Engineer: The target is UV-induced protein uvi31 from Schizosaccharomyces.

Target sequence: MIRRFFHTMGRQDRIYKTLSEALKTDKITLYNDSYKHSHHIAMKGVPDTNETHFRLEIVSPEFSGMSRVARHRLVYGLLKDEFDGGLHALQITSSKTPDEVS

Starting minibinder: NKEKEELEKKRKELEELENKFFDLMPELWEKLKDKDDKKLWEEFDKIQKKMLKYFLEVYEDGGLSTVEDVEKFIEIFKKLIKELKKILKKAKQ

Predicted complex (target, then binder):
């Protein structure tokens, strides 16, 4: 009867780790907007209601040569496990290469 | 050849719809971010879930390799854009 503490990273930390490793960048900003939904009845019964809605800004050299749609497809694909596990929304507000930022 | 040209033409049509959707999403979020309107937030969540389901299916199934597949996704995205514009119009009131 050993109670294992799950020292699992929170979803925000897992998203950061997944994207930073796959896209070779530390230029990742995540905004957790889940609290804007926490008092809506539609969120009742949803697992992990405090980490369900994020907005993402990301700069990565791995986006080079990719259209915006391709960049978004890549990001969403990398986060499939999070979406399967209860991530409801991720809005990519910026997905740029270092050359595209000044 | 003609089959590859048709596929590329349809892929470009789909990409234009995807870009339009991605242009509209931040605009809708800006209109909703300070509203306490449960119904609009539920509609916004439904649109996001449908879009995510589409992207995950494309990612898992190896993409957009036949004209038939691309045409199905074009229809899906046309519906998503129509729904999103409806919510955007409501949110502007």
């Amino acid at each position: 009867m050993i109670r294992r503490f799950f020292h699992t990273m929170g979803r925000q930390d897992r998203i950061y780790k997944t994207l930073s490793e796959a896209l070779k960048t530390d230029k990742i900003t995540l905004y957790n907007d889940s609290y804007k939904h926490s008092h809506h009845i539609a969120m009742k019964g949803v697992p992990d209601t405090n980490e369900t809605h994020f907005r993402l800004e990301i700069v990565s050299p791995e986006f080079s040569g990719m259209s915006r749609v391709a960049r978004h497809r890549l990001v969403y694909g990398l986060l499939k496990d999070e979406f399967d596990g209860g991530l409801h929304a991720l809005q990519i507000t910026s997905s740029k290469t270092p050359d595209e930022v000044s | 050849n003609k089959e590859k040209e048709e596929l590329e033409k349809k892929r470009k049509e789909l990409e234009e719809l995807e870009n339009k959707f991605f242009d509209l999403m931040p605009e809708l979020w800006e209109k909703l971010k300070d509203k306490d309107d449960k119904k609009l937030w539920e509609e916004f969540d439904k649109i996001q879930k449908k879009m995510l389901k589409y992207f995950l299916e494309v990612y898992e199934d190896g993409g957009l390799s036949t004209v038939e597949d691309v045409e199905k996704f074009i229809e899906i995205f046309k519906k998503l854009i129509k729904e999103l514009k409806k919510i955007l119009k409501k949110a502007k009131q």

Analyst: Every structure and effect on binding discussed here is a computed estimate, plausible perhaps, but not measured.

Engineer: With the starting design as the reference, what does the binder mutation Glu42Gln do?

Analyst: It ranks about the same. Neither side chain at this spot on helix 2 keeps a contact with the target, which may be why the charge matters little. The reference stays.

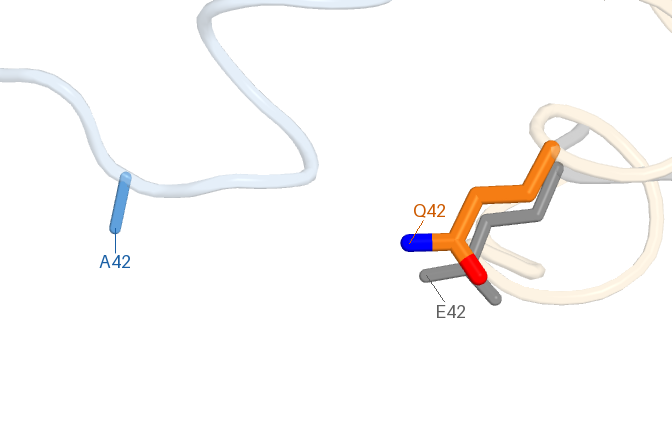
Glu42Gln, with the old side chain in gray, the new one in orange and target Ala42 in blue. Throughout, dashed lines are the polar contacts of just the one model drawn; some don't hold up in repeat predictions, and the text doesn't count them.

Engineer: What about Glu15Ala, on helix 1?

Analyst: That comes out behind in the prediction. Glutamate hydrogen-bonds to target Ser67 and rests against Val69, whereas alanine only grazes Val69. Its methyl group cannot make the bond and is probably too short to pack well.

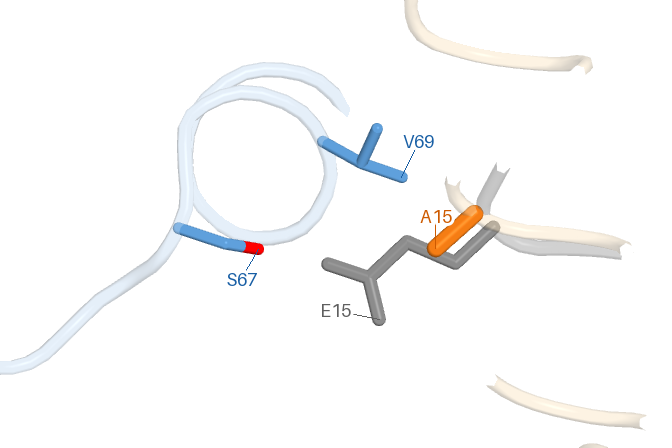
Glu15Ala beside target Ser67 and Val69.

Engineer: And Asn19Phe, a turn further along?

Analyst: It ranks far lower. Asn19 hydrogen-bonds to target Arg68, including through the backbone. With phenylalanine, the binder has no reliable placement, so new contacts cannot be read. A bulky ring may simply not fit this polar spot.

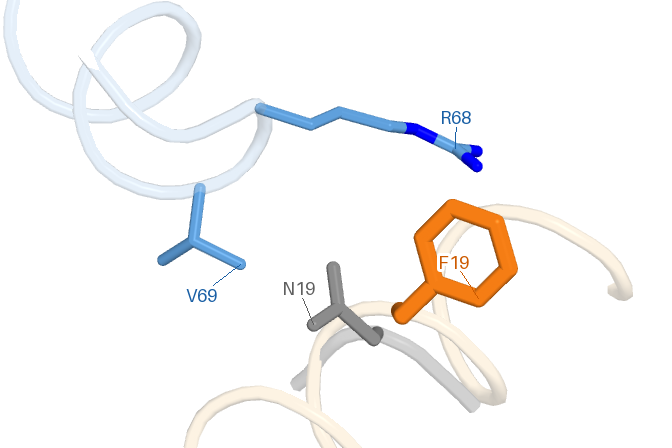
Asn19Phe with target Arg68 and Val69.

Engineer: How does Asp23Gly + Tyr54Phe fare?

Analyst: The pair comes out far behind. In the reference, binder Asp23 forms a salt bridge with target Arg68, and binder Tyr54 hydrogen-bonds to target Arg73. The mutations remove both polar groups, and glycine may also loosen helix 1. The variant's pose is uncertain, and neither mutation can be blamed alone.

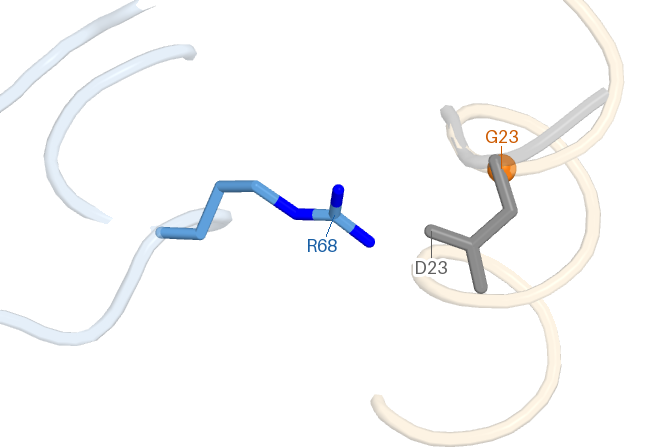
Asp23Gly near target Arg68, with the variant overlaid on the reference pose.

Engineer: What happens with Phe22Arg?

Analyst: This variant ranks far lower. The ring on helix 1 lies against target Val69, His72 and Tyr76, and with arginine the prediction settles on no trustworthy arrangement. A flexible, charged side chain is likely a poor match for that partly aromatic surface.

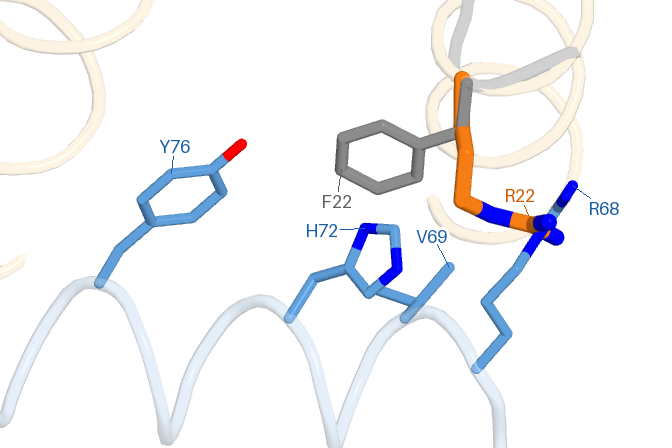
Phe22Arg superimposed on the reference pose, with target Arg68, Val69, His72 and Tyr76.

Engineer: And Glu18Met, also on helix 1?

Analyst: It comes out far ahead and becomes the reference. Methionine keeps the packing against target Val69 but gives up the salt bridge to Arg73. Elsewhere, binder Trp29 gains a hydrogen bond to target Asp33 and contact with target Phe54, while binder Asn19 and Tyr54 lose hydrogen bonds. A long nonpolar chain may suit Val69 better, or the benefit may lie in these wider adjustments.

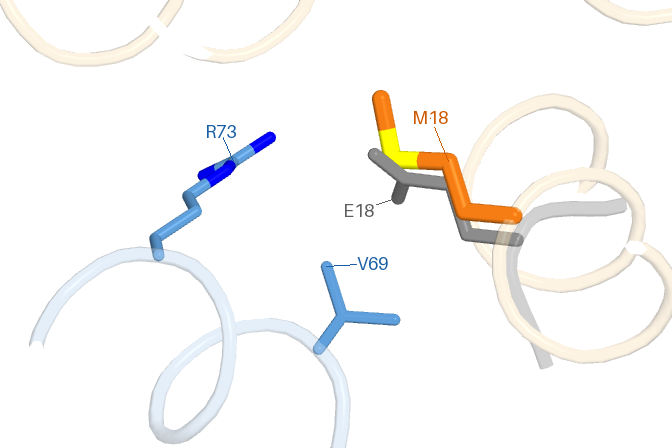
Glu18Met with target Val69 and Arg73.

Engineer: With Met18 in place, what does Phe22Ser do?

Analyst: It falls far behind. Phenylalanine here packs against target His72 and Tyr76, while serine only brushes Arg68 and His72. As with arginine, losing the ring probably leaves this patch poorly covered.

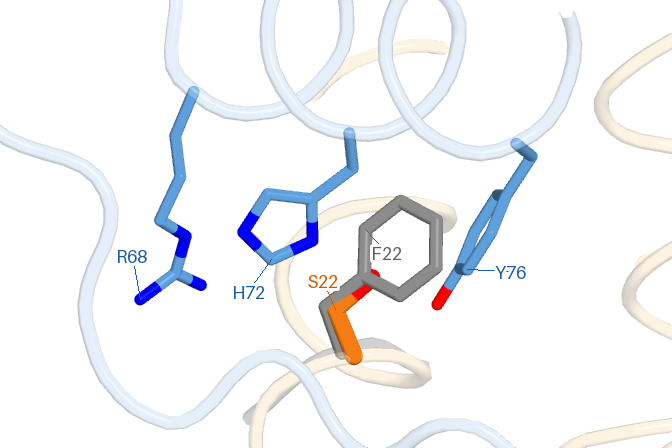
Phe22Ser facing target Arg68, His72 and Tyr76.

Engineer: What about Trp29Asn?

Analyst: That ranks far lower. From helix 1, tryptophan spreads across target Asp33 and the strand residues His53, Phe54, Arg55, Ala89 and Gln91. Asparagine reaches only Gln91, and the binder shifts position, which suggests that the broad indole ring acts as an anchor.

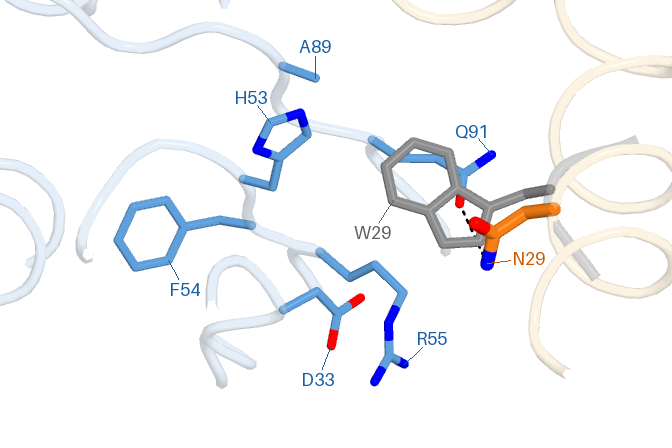
Trp29Asn among target Asp33, His53, Phe54, Arg55, Ala89 and Gln91.

Engineer: How does Met25Arg compare?

Analyst: It comes out level, so methionine stays. Both side chains reach from helix 1 to target Gln91, and arginine adds a hydrogen bond to target Tyr76. However, binder Phe22 loses contact with that tyrosine and binder Asn19 loses its backbone bond to target Arg68, so the changes may cancel.

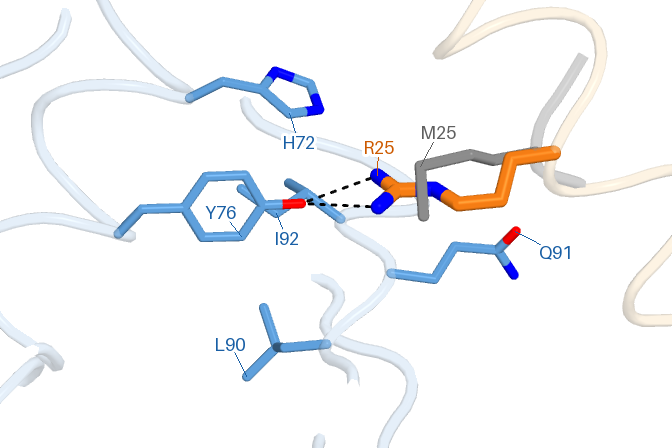
Met25Arg with target His72, Tyr76, Leu90, Gln91 and Ile92.

Engineer: And Met18Ala?

Analyst: The prediction puts it far behind. Alanine still touches target Val69, and contacts elsewhere are both gained and lost, so they do not readily explain so large a drop. Methionine may offer a combination of length and nonpolar surface that neither alanine nor glutamate has.

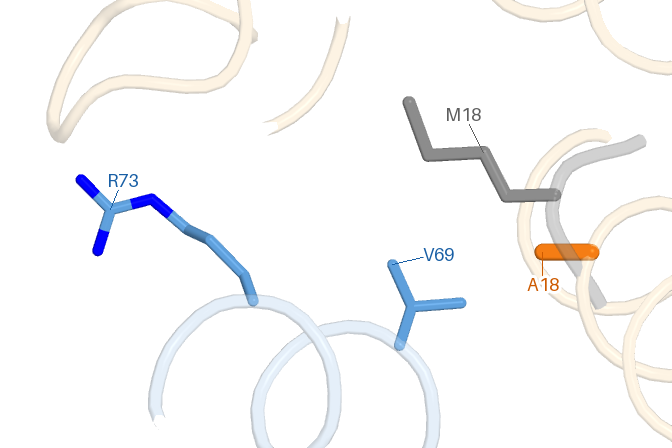
Met18Ala beside target Val69 and Arg73.

Engineer: What does Pro26Gln do?

Analyst: It ranks higher and joins Met18 in the reference. Both residues lie against target Gln91, but proline tends to strain a helix, so glutamine may let helix 1 sit more naturally. Binder Gln48 also gains hydrogen bonds to target Tyr76 and the backbone of Leu90, while binder Phe22 trades target Tyr76 for Val69.

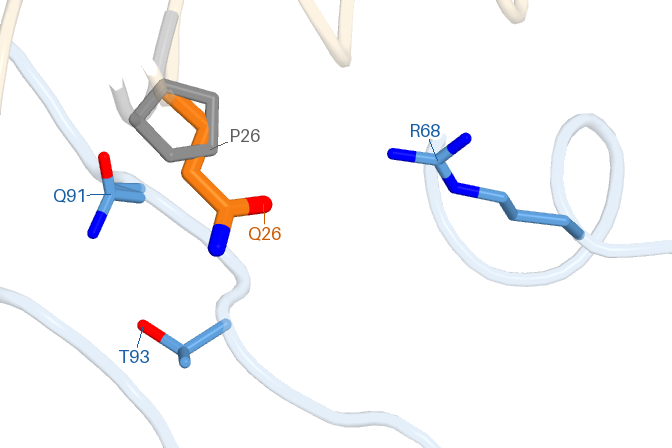
Pro26Gln with target Arg68, Gln91 and Thr93.

Engineer: What about Glu60Lys, on helix 2?

Analyst: The ranking hardly moves, and the reference is unchanged. Glutamate only skims target Arg73 and lysine makes no lasting contact, so the position seems too peripheral for the charge reversal to matter.

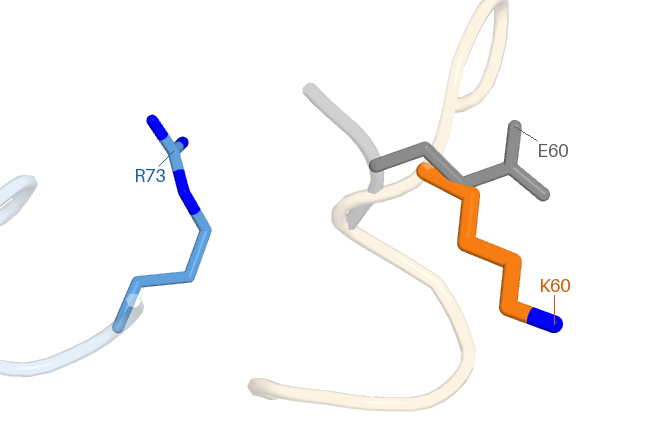
Glu60Lys near target Arg73.

Engineer: And Asp23Leu + Glu60Leu?

Analyst: Together they rank far lower. Leu23 touches target Arg68 without the salt bridge, Leu60 meets target Lys80, and binder Trp29 loses its bond to target Asp33. Both variants lacking Asp23 fall far behind, which hints that its charge matters, but neither isolates it.

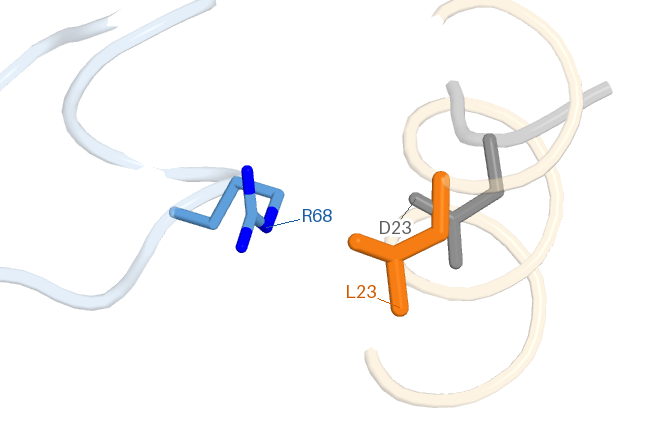
Asp23Leu beside target Arg68.

Engineer: How does Asp34Val fare?

Analyst: It roughly ties with the reference and is not kept. Late in helix 1, aspartate makes only glancing contact with target Lys36, and valine has no steady partner, so there is apparently little to lose.

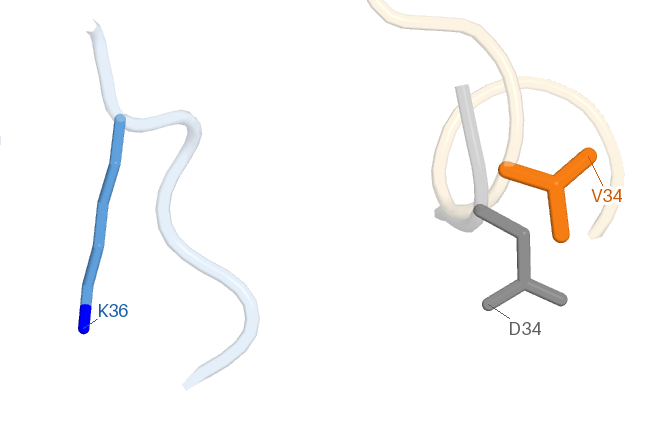
Asp34Val near target Lys36.

Engineer: What happens with Met18Glu + Gln48Phe?

Analyst: This variant comes out ahead, and both mutations enter the reference. Glu18 restores the salt bridge to target Arg73 and still touches Val69. On helix 2, Phe48 gives up glutamine's hydrogen bonds and nestles against target Tyr76, Phe83 and Ala89, a largely nonpolar patch suited to a ring. Since glutamate ranks far below methionine in the earlier comparison, Phe48 plausibly helps, but no variant tests it alone.

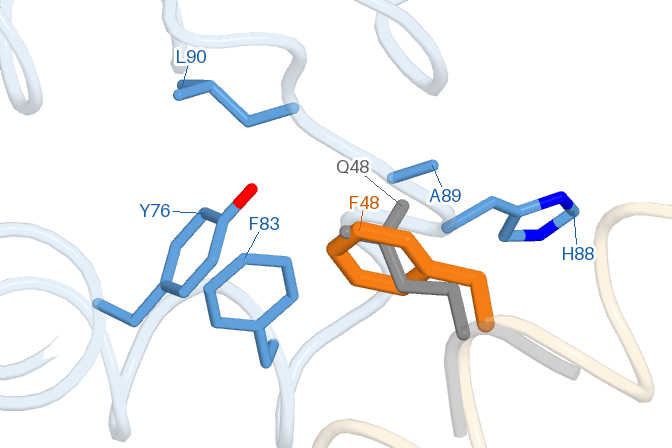
Gln48Phe among target Tyr76, Phe83, His88, Ala89 and Leu90.

Engineer: And Lys33Arg, on the binder's helix 1?

Analyst: It ranks about the same, so lysine stays. Arginine adds a salt bridge to target Asp33, but like lysine it sits close to the positive charge of target Arg55. That lingering repulsion may limit any benefit.

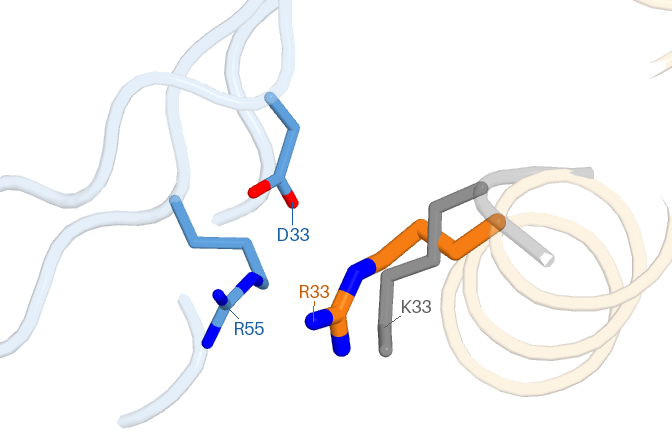
Lys33Arg with target Asp33 and Arg55.

Engineer: What about Phe22Trp?

Analyst: It comes out far behind. Tryptophan keeps target His72 but leans on Arg68 instead of Tyr76, and binder Glu15 loses its hold on target Ser67 and Val69. Taken with arginine and serine, this suggests that the site needs phenylalanine's size and shape as well as an aromatic ring.

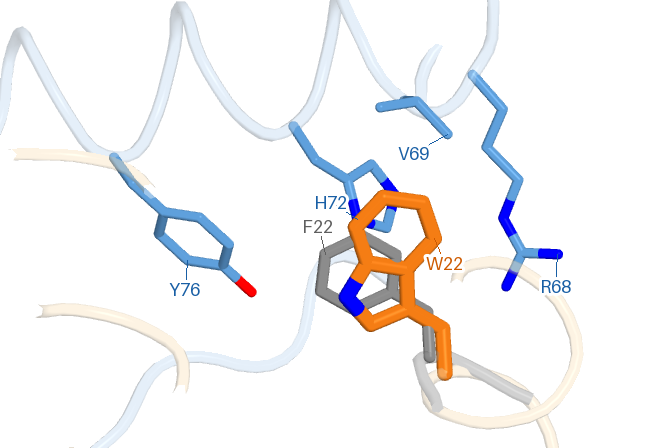
Phe22Trp facing target Arg68, Val69, His72 and Tyr76.

Engineer: How does Tyr59Gln compare?

Analyst: It comes out even and is not carried forward. Glutamine on helix 2 still rests against target Arg73 but lacks tyrosine's hydrogen bond to it, so that bond appears dispensable.

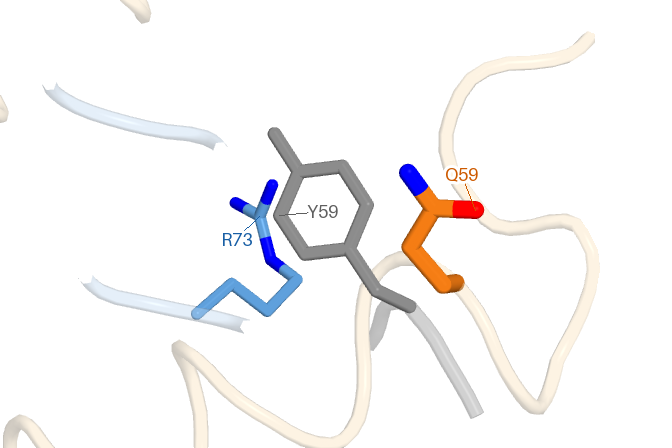
Tyr59Gln beside target Arg73.

Engineer: And Glu30Asp?

Analyst: The ranking is essentially unchanged, and the reference stands. Glutamate on helix 1 just reaches target Arg55, and the shorter aspartate loses that faint contact, which probably contributes little.

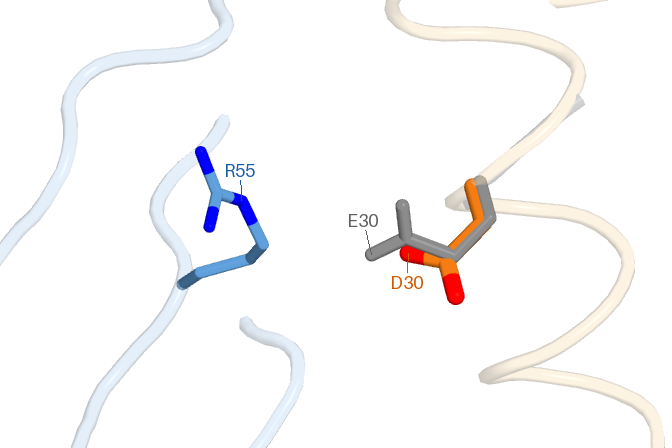
Glu30Asp near target Arg55.

Engineer: Which design ranks highest overall?

Analyst: The one carrying Pro26Gln + Gln48Phe, with position 18 back at its original glutamate. It ranks far above the start, and its interface is predicted with confidence.

Final sequence: NKEKEELEKKRKELEELENKFFDLMQELWEKLKDKDDKKLWEEFDKIFKKMLKYFLEVYEDGGLSTVEDVEKFIEIFKKLIKELKKILKKAKQ

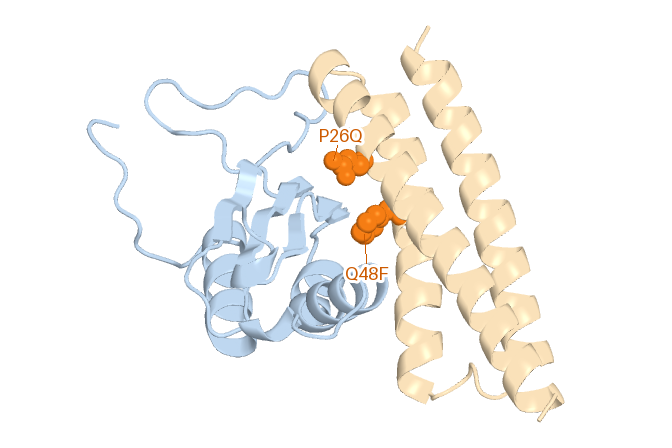
The whole final complex, with the target in pale blue, the binder in pale orange and the side chains that differ from the start as orange spheres.

Engineer: So what does this target want from a binder?

Analyst: The predictions favor a core of well-fitted aromatic side chains. Binder Phe22 covers target His72 and Tyr76, and binder Trp29 lies across the target's strands while hydrogen-bonding to its Asp33. In the top design, binder Phe48, Leu52 and Phe55 also gather around target Tyr76, though their separate contributions are untested.

Around that core, they favor glutamate at binder position 15 for target Ser67, probably aspartate at 23 for target Arg68, and glutamine over proline at 26. At binder position 18, over target Val69, methionine ranks highest in direct comparisons, although the top design pairs glutamate there with Phe48.

They argue against shrinking binder positions 15, 18 or 29, placing a bulky ring at 19, or making 22 smaller, larger or charged. Mutations at the binder's fringe, such as those at 30, 34 and 42, change little, and an extra hydrogen bond or salt bridge does not by itself promise stronger predicted binding.